Mutating an antibody Fv against bacterial KhpA

The starting design was an antibody Fv modelled against the bacterial RNA-binding protein KhpA, held mainly by its heavy chain (HC) with some help from its light chain (LC). Nothing here was made or assayed; all structures and binding effects were computed.

Target sequence: MKELASYLAKNLVDAPDQVEVSSAEDEHSVRVTVRVADPDKGKIIGKQGKVIKAIRAVVGIAAAKSDRKVMLDLE

Starting design: VH: QVQLVQSGSELKKPGASVRISCKASGYTFTDYEINWVRQAPGQGLEWMGWISANDGELTYAQAFTGRFVFSLDTSVNTAYLQINSLEAGDTAVYYCAREDLLSPNGDVYWGQGTLVTVSS VL: QSALTQPPSASGSPGQSVTISCTGTSSDIGGGDYVSWYQQHPGSAPKLIIYEVSKRPSGVPDRFSGSKSGNTASLTVSGLQAEDEADYYCSSEAGDDATVFGGGTKLTVL

Predicted complex (target, then binder):
Amino acid sequence: MKELASYLAKNLVDAPDQVEVSSAEDEHSVRVTVRVADPDKGKIIGKQGKVIKAIRAVVGIAAAKSDRKVMLDLE
Amino acid sequence: QVQLVQSGSELKKPGASVRISCKASGYTFTDYEINWVRQAPGQGLEWMGWISANDGELTYAQAFTGRFVFSLDTSVNTAYLQINSLEAGDTAVYYCAREDLLSPNGDVYWGQGTLVTVSS
Amino acid sequence: QSALTQPPSASGSPGQSVTISCTGTSSDIGGGDYVSWYQQHPGSAPKLIIYEVSKRPSGVPDRFSGSKSGNTASLTVSGLQAEDEADYYCSSEAGDDATVFGGGTKLTVL
Repeated sequence: MKELASYLAKNLVDAPDQVEVSSAEDEHSVRVTVRVADPDKGKIIGKQGKVIKAIRAVVGIAAAKSDRKVMLDLE
Repeated sequence: QVQLVQSGSELKKPGASVRISCKASGYTFTDYEINWVRQAPGQGLEWMGWISANDGELTYAQAFTGRFVFSLDTSVNTAYLQINSLEAGDTAVYYCAREDLLSPNGDVYWGQGTLVTVSS
Repeated sequence: QSALTQPPSASGSPGQSVTISCTGTSSDIGGGDYVSWYQQHPGSAPKLIIYEVSKRPSGVPDRFSGSKSGNTASLTVSGLQAEDEADYYCSSEAGDDATVFGGGTKLTVL
């Protein structure tokens, strides 16, 4: 999940070197935290949140293959 | 902290106009859309539409195409709702709102609401 | 487009459970997992209590729970308390870029 989120974010921003992704797990869930440069936040969010919602959907499907639920935050 | 602070209540006569302001703070205003929601006295919530603070693109719900105008002033991080040719049926509380897109919870930051009363 | 259908009222005694229904169509409730529930006390803006059908925001007690089956979402409030007396609204994404609300349910604690 962390690596997939990192790959997606890095390919969507102007400053990929400033992308940082961390994760924390418990029994059945993963919290993934994505940080990007401040000028890139709008690119990760997208109009009406469509970009961040798509990222969450893709990462969520990958987590479901491991029988886990994911919560992905943007900082 | 994200805050949306709206202008004060208004008492108007039919046929007048009103402009409600919604001043945003605690976030990058131009990254998000502002939604407007109406709630008539004793009634449920009605989504009116949204305006993008990024580029001014907007959508009105069908019931609100005409007398209702969304606008922005990005220099003061403020969204506006103007209602022209006020009717008694426009009496309601009007909320501005912004979806919290930083977390997956779908939470919404609400303004405190602006009561508009239209009375002859 | 069309409002989601909720019962106009519901009631229960302190300590009991109450379930509020929210019925839509395959294009809203049945179309995805973006179903939310809001609590609104008189004179206040709505407060999110359930999102994505069944998830609770931080600070919302676990006596609030949500579910859906087909085109009907449900909010259950267990262990009713006096402060739960409020209006409750469901909402859903509805087609492209639209949001719809239910008509609201007034919950009375007897």

Numbering is sequential along each chain, and residues without an HC or LC label belong to the target. CDR-H1 lay over helical Gly42 and Ile45 and reached Gln48 in the adjoining loop. HC Trp50 also met Gln48, while acidic side chains paired with Lys47, Lys50 and Lys53. CDR-H3 ran from Ile45 past Arg56 to the strand carrying Met71 and Leu74. Each variant was compared with the parent sequence, the best design up to that point.

HC Pro104Ala replaced a proline resting against Arg56 and Met71. Predicted binding was about unchanged. Alanine kept Met71, gave up Arg56 and made a backbone hydrogen bond to Asp73, apparently an even trade. The starting design remained the parent.

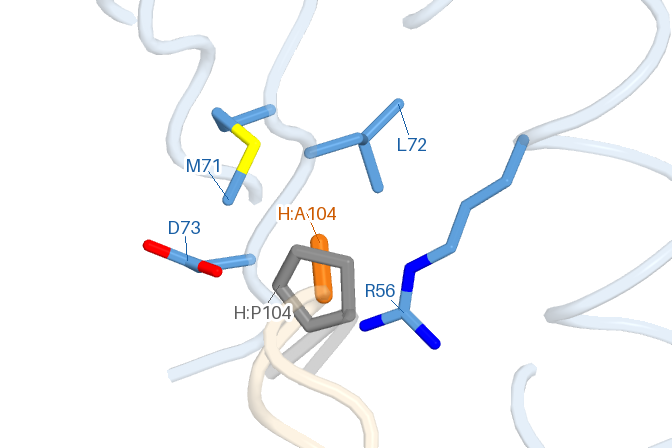
HC Pro104Ala near Arg56, Met71 and Asp73, with the old side chain gray, the new one orange and target residues blue. Each close-up shows one of several predicted models, with close polar atoms joined by dashes; the discussion ignores those that don't recur across predictions.

HC Asp55Ser and HC Glu99Gly removed the acids paired with Lys47 and Lys53, respectively. This variant was predicted to bind far more weakly and was dropped. It could not be placed reliably on the target. Lost charge pairing was a plausible cause, though neither mutation was isolated.

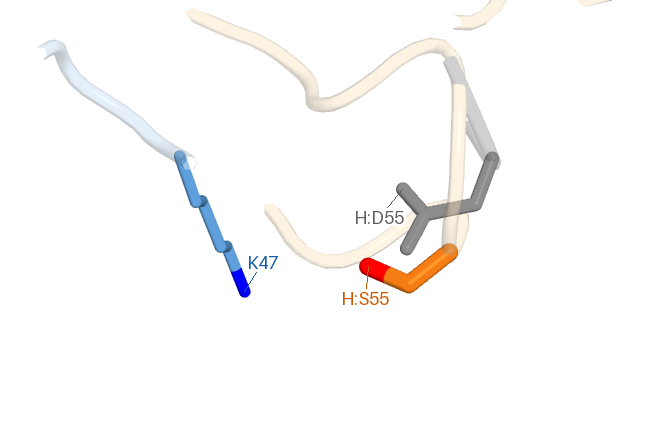
HC Asp55Ser beside Lys47.

HC Asp31Phe put an aromatic ring where aspartate had touched Gly42. It came out level in the prediction and was not kept. Phenylalanine reached Lys41 as well as Gly42, but the extra contact seemed to add little.

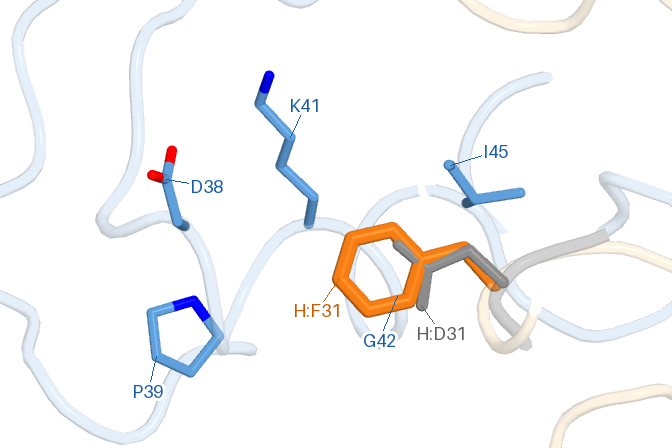
HC Asp31Phe near Lys41, Gly42 and Ile45.

LC Asp97Ser shortened a CDR-L3 residue that lay against Gln48 and formed a salt bridge with Lys50. The variant matched the parent in silico and was set aside. Serine only grazed both residues, suggesting that this salt bridge was dispensable.

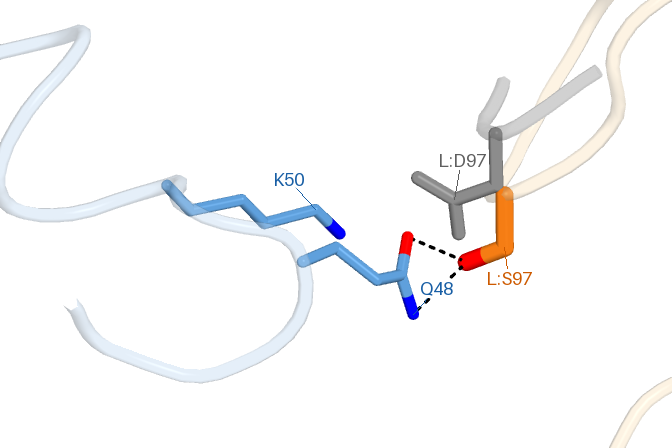
LC Asp97Ser beside Gln48 and Lys50.

LC Asp97Asn swapped the same Lys50-paired acid for its neutral amide. Predicted binding held steady, and the parent stayed. Asparagine remained against Gln48 and hydrogen-bonded to it and to Lys50, so neutral polar contacts appeared sufficient.

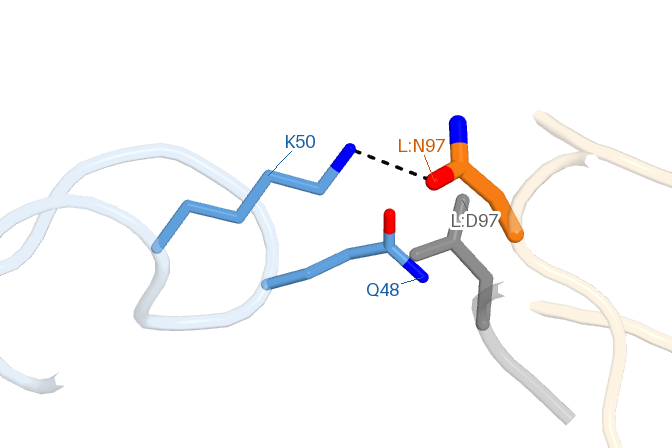
LC Asp97Asn beside Gln48 and Lys50.

HC Tyr32Lys replaced the ring covering Ile45, and HC Asp55Ser removed a salt bridge to Lys47. The pair underperformed in silico and was discarded. No dependable binding geometry emerged. Lost hydrophobic cover or a more positive charge facing this lysine-rich site could have been responsible.

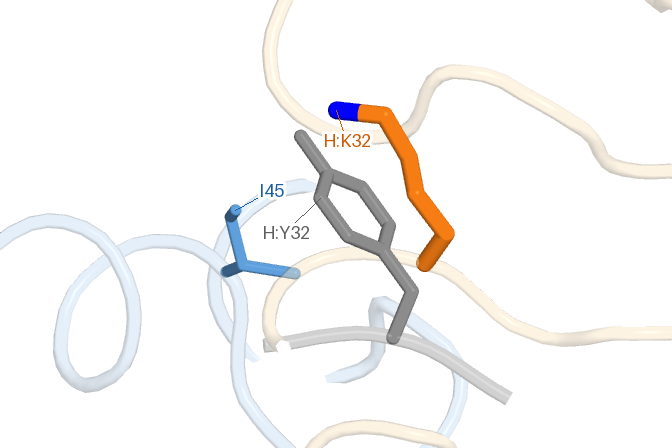
HC Tyr32Lys near Ile45, overlaid on the parent's pose.

HC Asp31Thr altered the Gly42 contact, while HC Ser103Asp changed a serine at the fringes of Arg56 and Asp73. The variant came out behind in the prediction and was not kept. HC Thr31 skimmed Lys41 and Ile45, and HC Asp103 hardly reached Arg56. LC Glu93 gained a salt bridge to Lys50, while LC Asp97 left Gln48 and took over Lys47 from HC Asp55. HC residue 102 lost its backbone bond to Leu74. This rearrangement may have cost more than it returned.

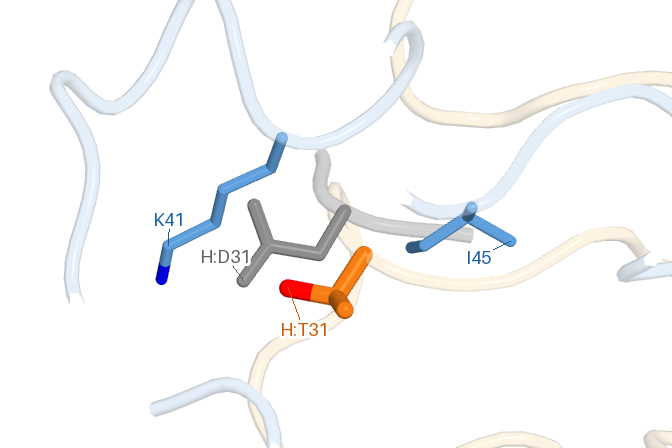
HC Asp31Thr near Lys41 and Ile45, with the parent overlaid on the new pose.

HC Leu101Thr changed a residue that nestled against Ile45 and Gly49 and bonded to Arg56 through its backbone. The mutation was predicted to destabilize the complex and was dropped. The variant's position on the target was uncertain. Threonine was probably too short or too polar to cover this patch.

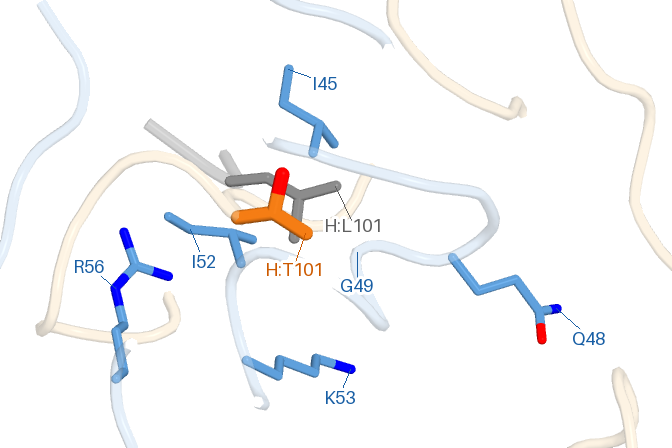
HC Leu101Thr among Ile45, Gly49, Ile52 and Arg56.

HC Asp31Tyr enlarged the residue over Gly42, and HC Glu99Gly removed the partner of Lys53. The variant fell far behind in the prediction, leaving the parent in place. Modelling gave no trustworthy arrangement. Since phenylalanine had been tolerated at HC 31 and both HC Gly99 variants fared badly, suspicion fell on losing the glutamate.

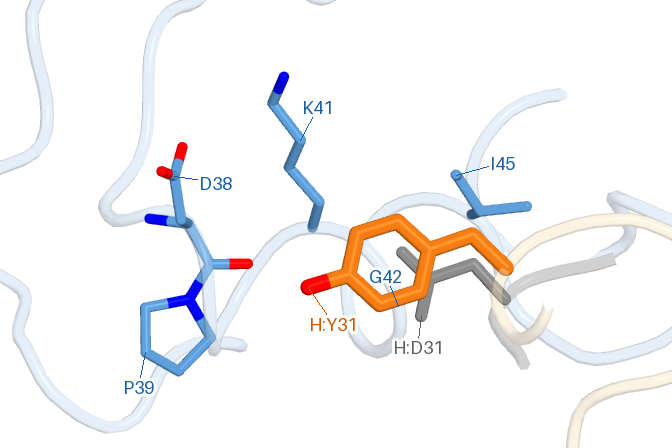
HC Asp31Tyr near Lys41 and Gly42, overlaid on the parent's pose.

HC Leu102Glu put a charge on a residue that leaned on Leu74 and made backbone hydrogen bonds to Arg56 and the Leu74 main chain. This variant was predicted to bind more tightly and became the parent sequence. The backbone bonds survived, while the side-chain contact with Leu74 went. The contacts did not explain the gain, though a negative charge may have suited nearby Lys41 and Arg56.

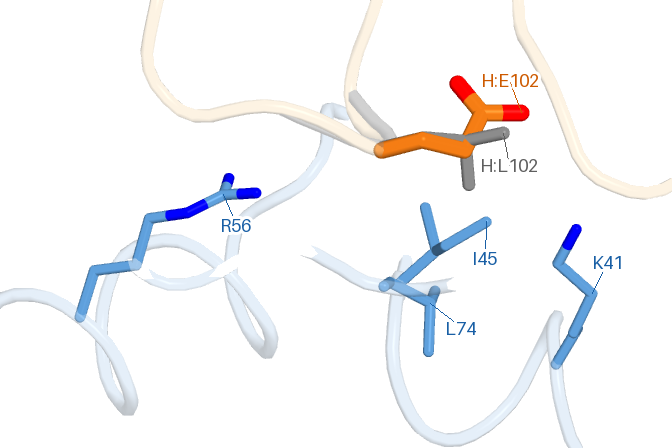
HC Leu102Glu near Lys41, Arg56 and Leu74.

HC Glu57Trp replaced a CDR-H2 acid that had formed a salt bridge with Lys47. It underperformed by a wide margin in silico and was discarded. The complex could not be modelled with confidence. Tryptophan presumably erased a useful charge pair, and its bulk may have fitted poorly.

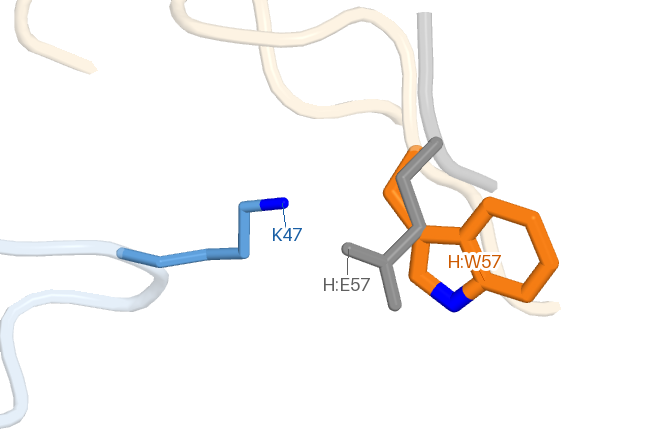
HC Glu57Trp beside Lys47, overlaid on the parent's pose.

HC Ser103Gly changed a residue whose backbone now bonded to Arg56. With it came LC Asp97Asn, at a residue that paired with Lys50 and touched Gln48, bonding to it through its own backbone. The variant was predicted to bind far more weakly and was dropped. No reliable placement was found. As LC Asn97 had been tolerated earlier, glycine loosening CDR-H3 seemed the likelier cause.

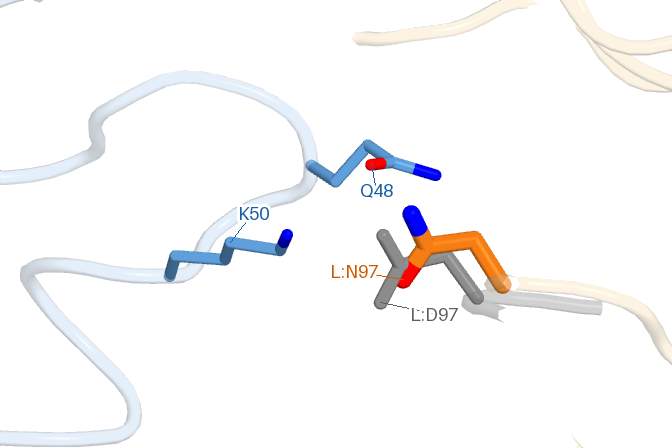
LC Asp97Asn beside Gln48 and Lys50, overlaid on the parent's pose.

HC Ser103His changed the same Arg56-bonded serine, again alongside LC Asp97Asn at the Gln48 and Lys50 contact. This combination came out ahead in the prediction and became the parent sequence. HC His103 only brushed Arg56 and Asp73, while LC Asn97 stayed against Gln48 and hydrogen-bonded to Lys50. Histidine evidently suited HC 103 far better than glycine, but the contacts offered no clear reason for the gain over the parent.

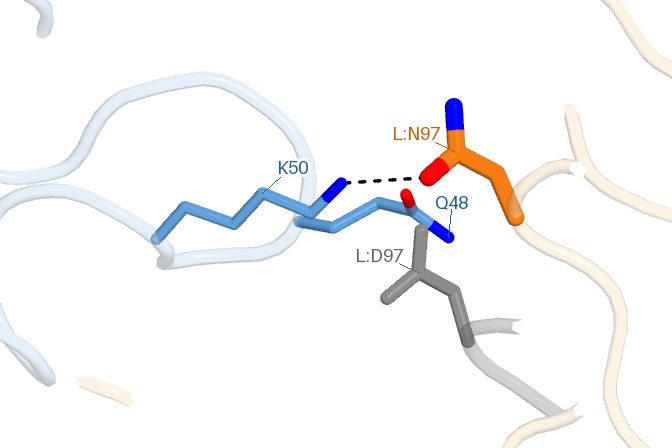
LC Asp97Asn beside Gln48 and Lys50.

HC Leu101Tyr enlarged the side chain over Ile45 and Gly49, and HC Pro104Ala replaced the proline against Arg56 and Met71. Together they were predicted to stabilize the complex, and both were carried forward. Tyrosine kept the leucine's contacts and added Gln48. Alanine left Arg56, held Met71 and bonded to Asp73 through its backbone, as proline, lacking an amide hydrogen, had not. HC Glu102 settled against Leu74, HC His103 met Asp73 and LC Asn97 bonded to Gln48, while HC Glu33 lost touch with Lys47. A snugger CDR-H3 was the likely explanation, but the credit could not be divided.

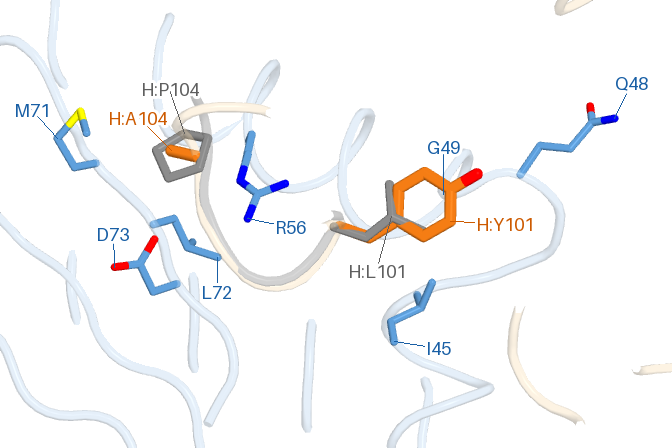
HC Leu101Tyr and HC Pro104Ala along Ile45, Gln48, Gly49, Arg56, Met71 and Asp73.

HC Asp31Tyr replaced an aspartate now hydrogen-bonded to the Gly42 backbone, and LC Asn97Asp reverted an amide bonded to Gln48. Predicted binding was essentially the same, so the parent stayed. Tyrosine lay against Lys41 and Gly42, and aspartate restored the Lys50 salt bridge while still touching Gln48. Both positions again looked permissive.

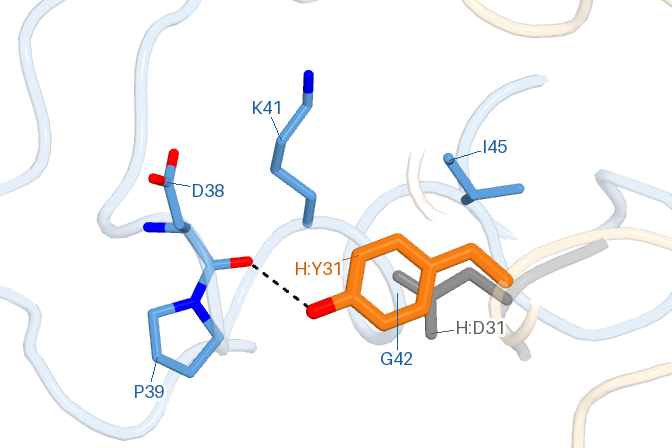
HC Asp31Tyr near Lys41, Gly42 and Ile45.

HC Glu33Asp shortened an acid that touched Gln48 and hydrogen-bonded to its backbone. The variant underperformed in silico and was not kept. Aspartate preserved that bond and, like HC Trp50, gained contact with Lys47. HC Asn35 and HC Tyr101 formed new bonds to Gln48, but LC Asn97 lost its own, and HC His103 left Asp73. The shorter reach may have drawn the interface into a poorer fit despite the added contacts.

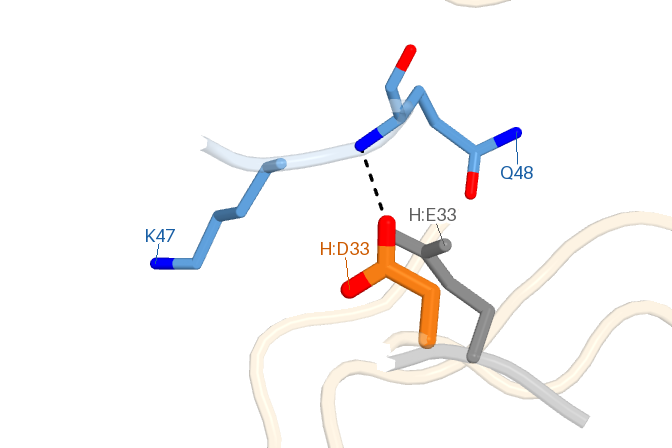
HC Glu33Asp beside Lys47 and Gln48.

HC Tyr101Val shrank the side chain spanning Ile45, Gln48 and Gly49, and HC Glu102Leu reverted the residue bonded to Arg56 and Leu74. The pair came out far behind in the prediction and was discarded. The backbone bonds persisted and leucine added Ile45, but valine fell short of Gln48. HC Asp31 left Gly42, HC Glu33 touched Lys47, and LC Asn97 switched its hydrogen bond from Gln48 to Lys50. Reduced cover and lost charge may both have contributed, consistent with earlier variants at these positions.

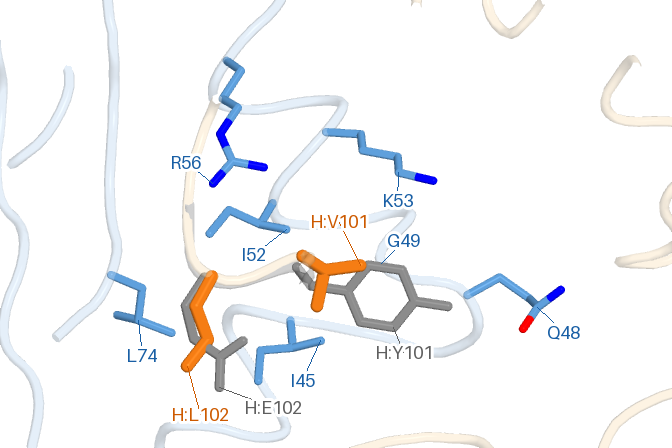
HC Tyr101Val and HC Glu102Leu near Ile45, Gln48, Gly49, Arg56 and Leu74.

The best design carried HC Leu101Tyr, Leu102Glu, Ser103His and Pro104Ala with LC Asp97Asn. It was predicted to bind far more tightly than the start, through a confidently modelled interface in which LC Glu93 also paired with Lys53.

Final design: VH: QVQLVQSGSELKKPGASVRISCKASGYTFTDYEINWVRQAPGQGLEWMGWISANDGELTYAQAFTGRFVFSLDTSVNTAYLQINSLEAGDTAVYYCAREDYEHANGDVYWGQGTLVTVSS VL: QSALTQPPSASGSPGQSVTISCTGTSSDIGGGDYVSWYQQHPGSAPKLIIYEVSKRPSGVPDRFSGSKSGNTASLTVSGLQAEDEADYYCSSEAGDNATVFGGGTKLTVL

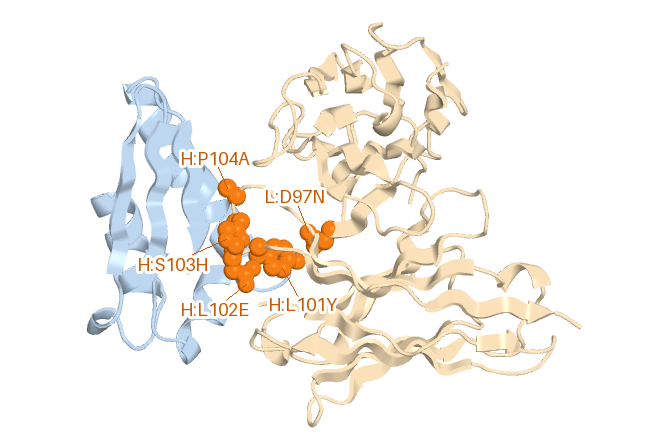
The final complex, with KhpA pale blue, the Fv pale orange and side chains that differ from the start as orange spheres.

Overall, the predictions favored acids facing this basic site: HC Asp55 and Glu57 at Lys47, HC Glu99 at Lys53, and glutamate over leucine at HC 102. They favored a large hydrophobic or aromatic side chain at HC 101 over Ile45 and Gly49, and the longer acid at HC 33 for Gln48, with HC Tyr32 and Trp50 retained alongside. In the best design, CDR-H3 backbone bonds anchored Arg56, Asp73 and Leu74, with histidine at HC 103 and alanine at HC 104. HC 31 accepted aromatic rings, and LC 97 accepted small polar residues with or without charge. The predictions argued against removing the acids at Lys47 and Lys53 and against short branched residues at HC 101. On the evidence of paired mutations only, they also disfavored lysine at HC 32 and glycine or aspartate at HC 103.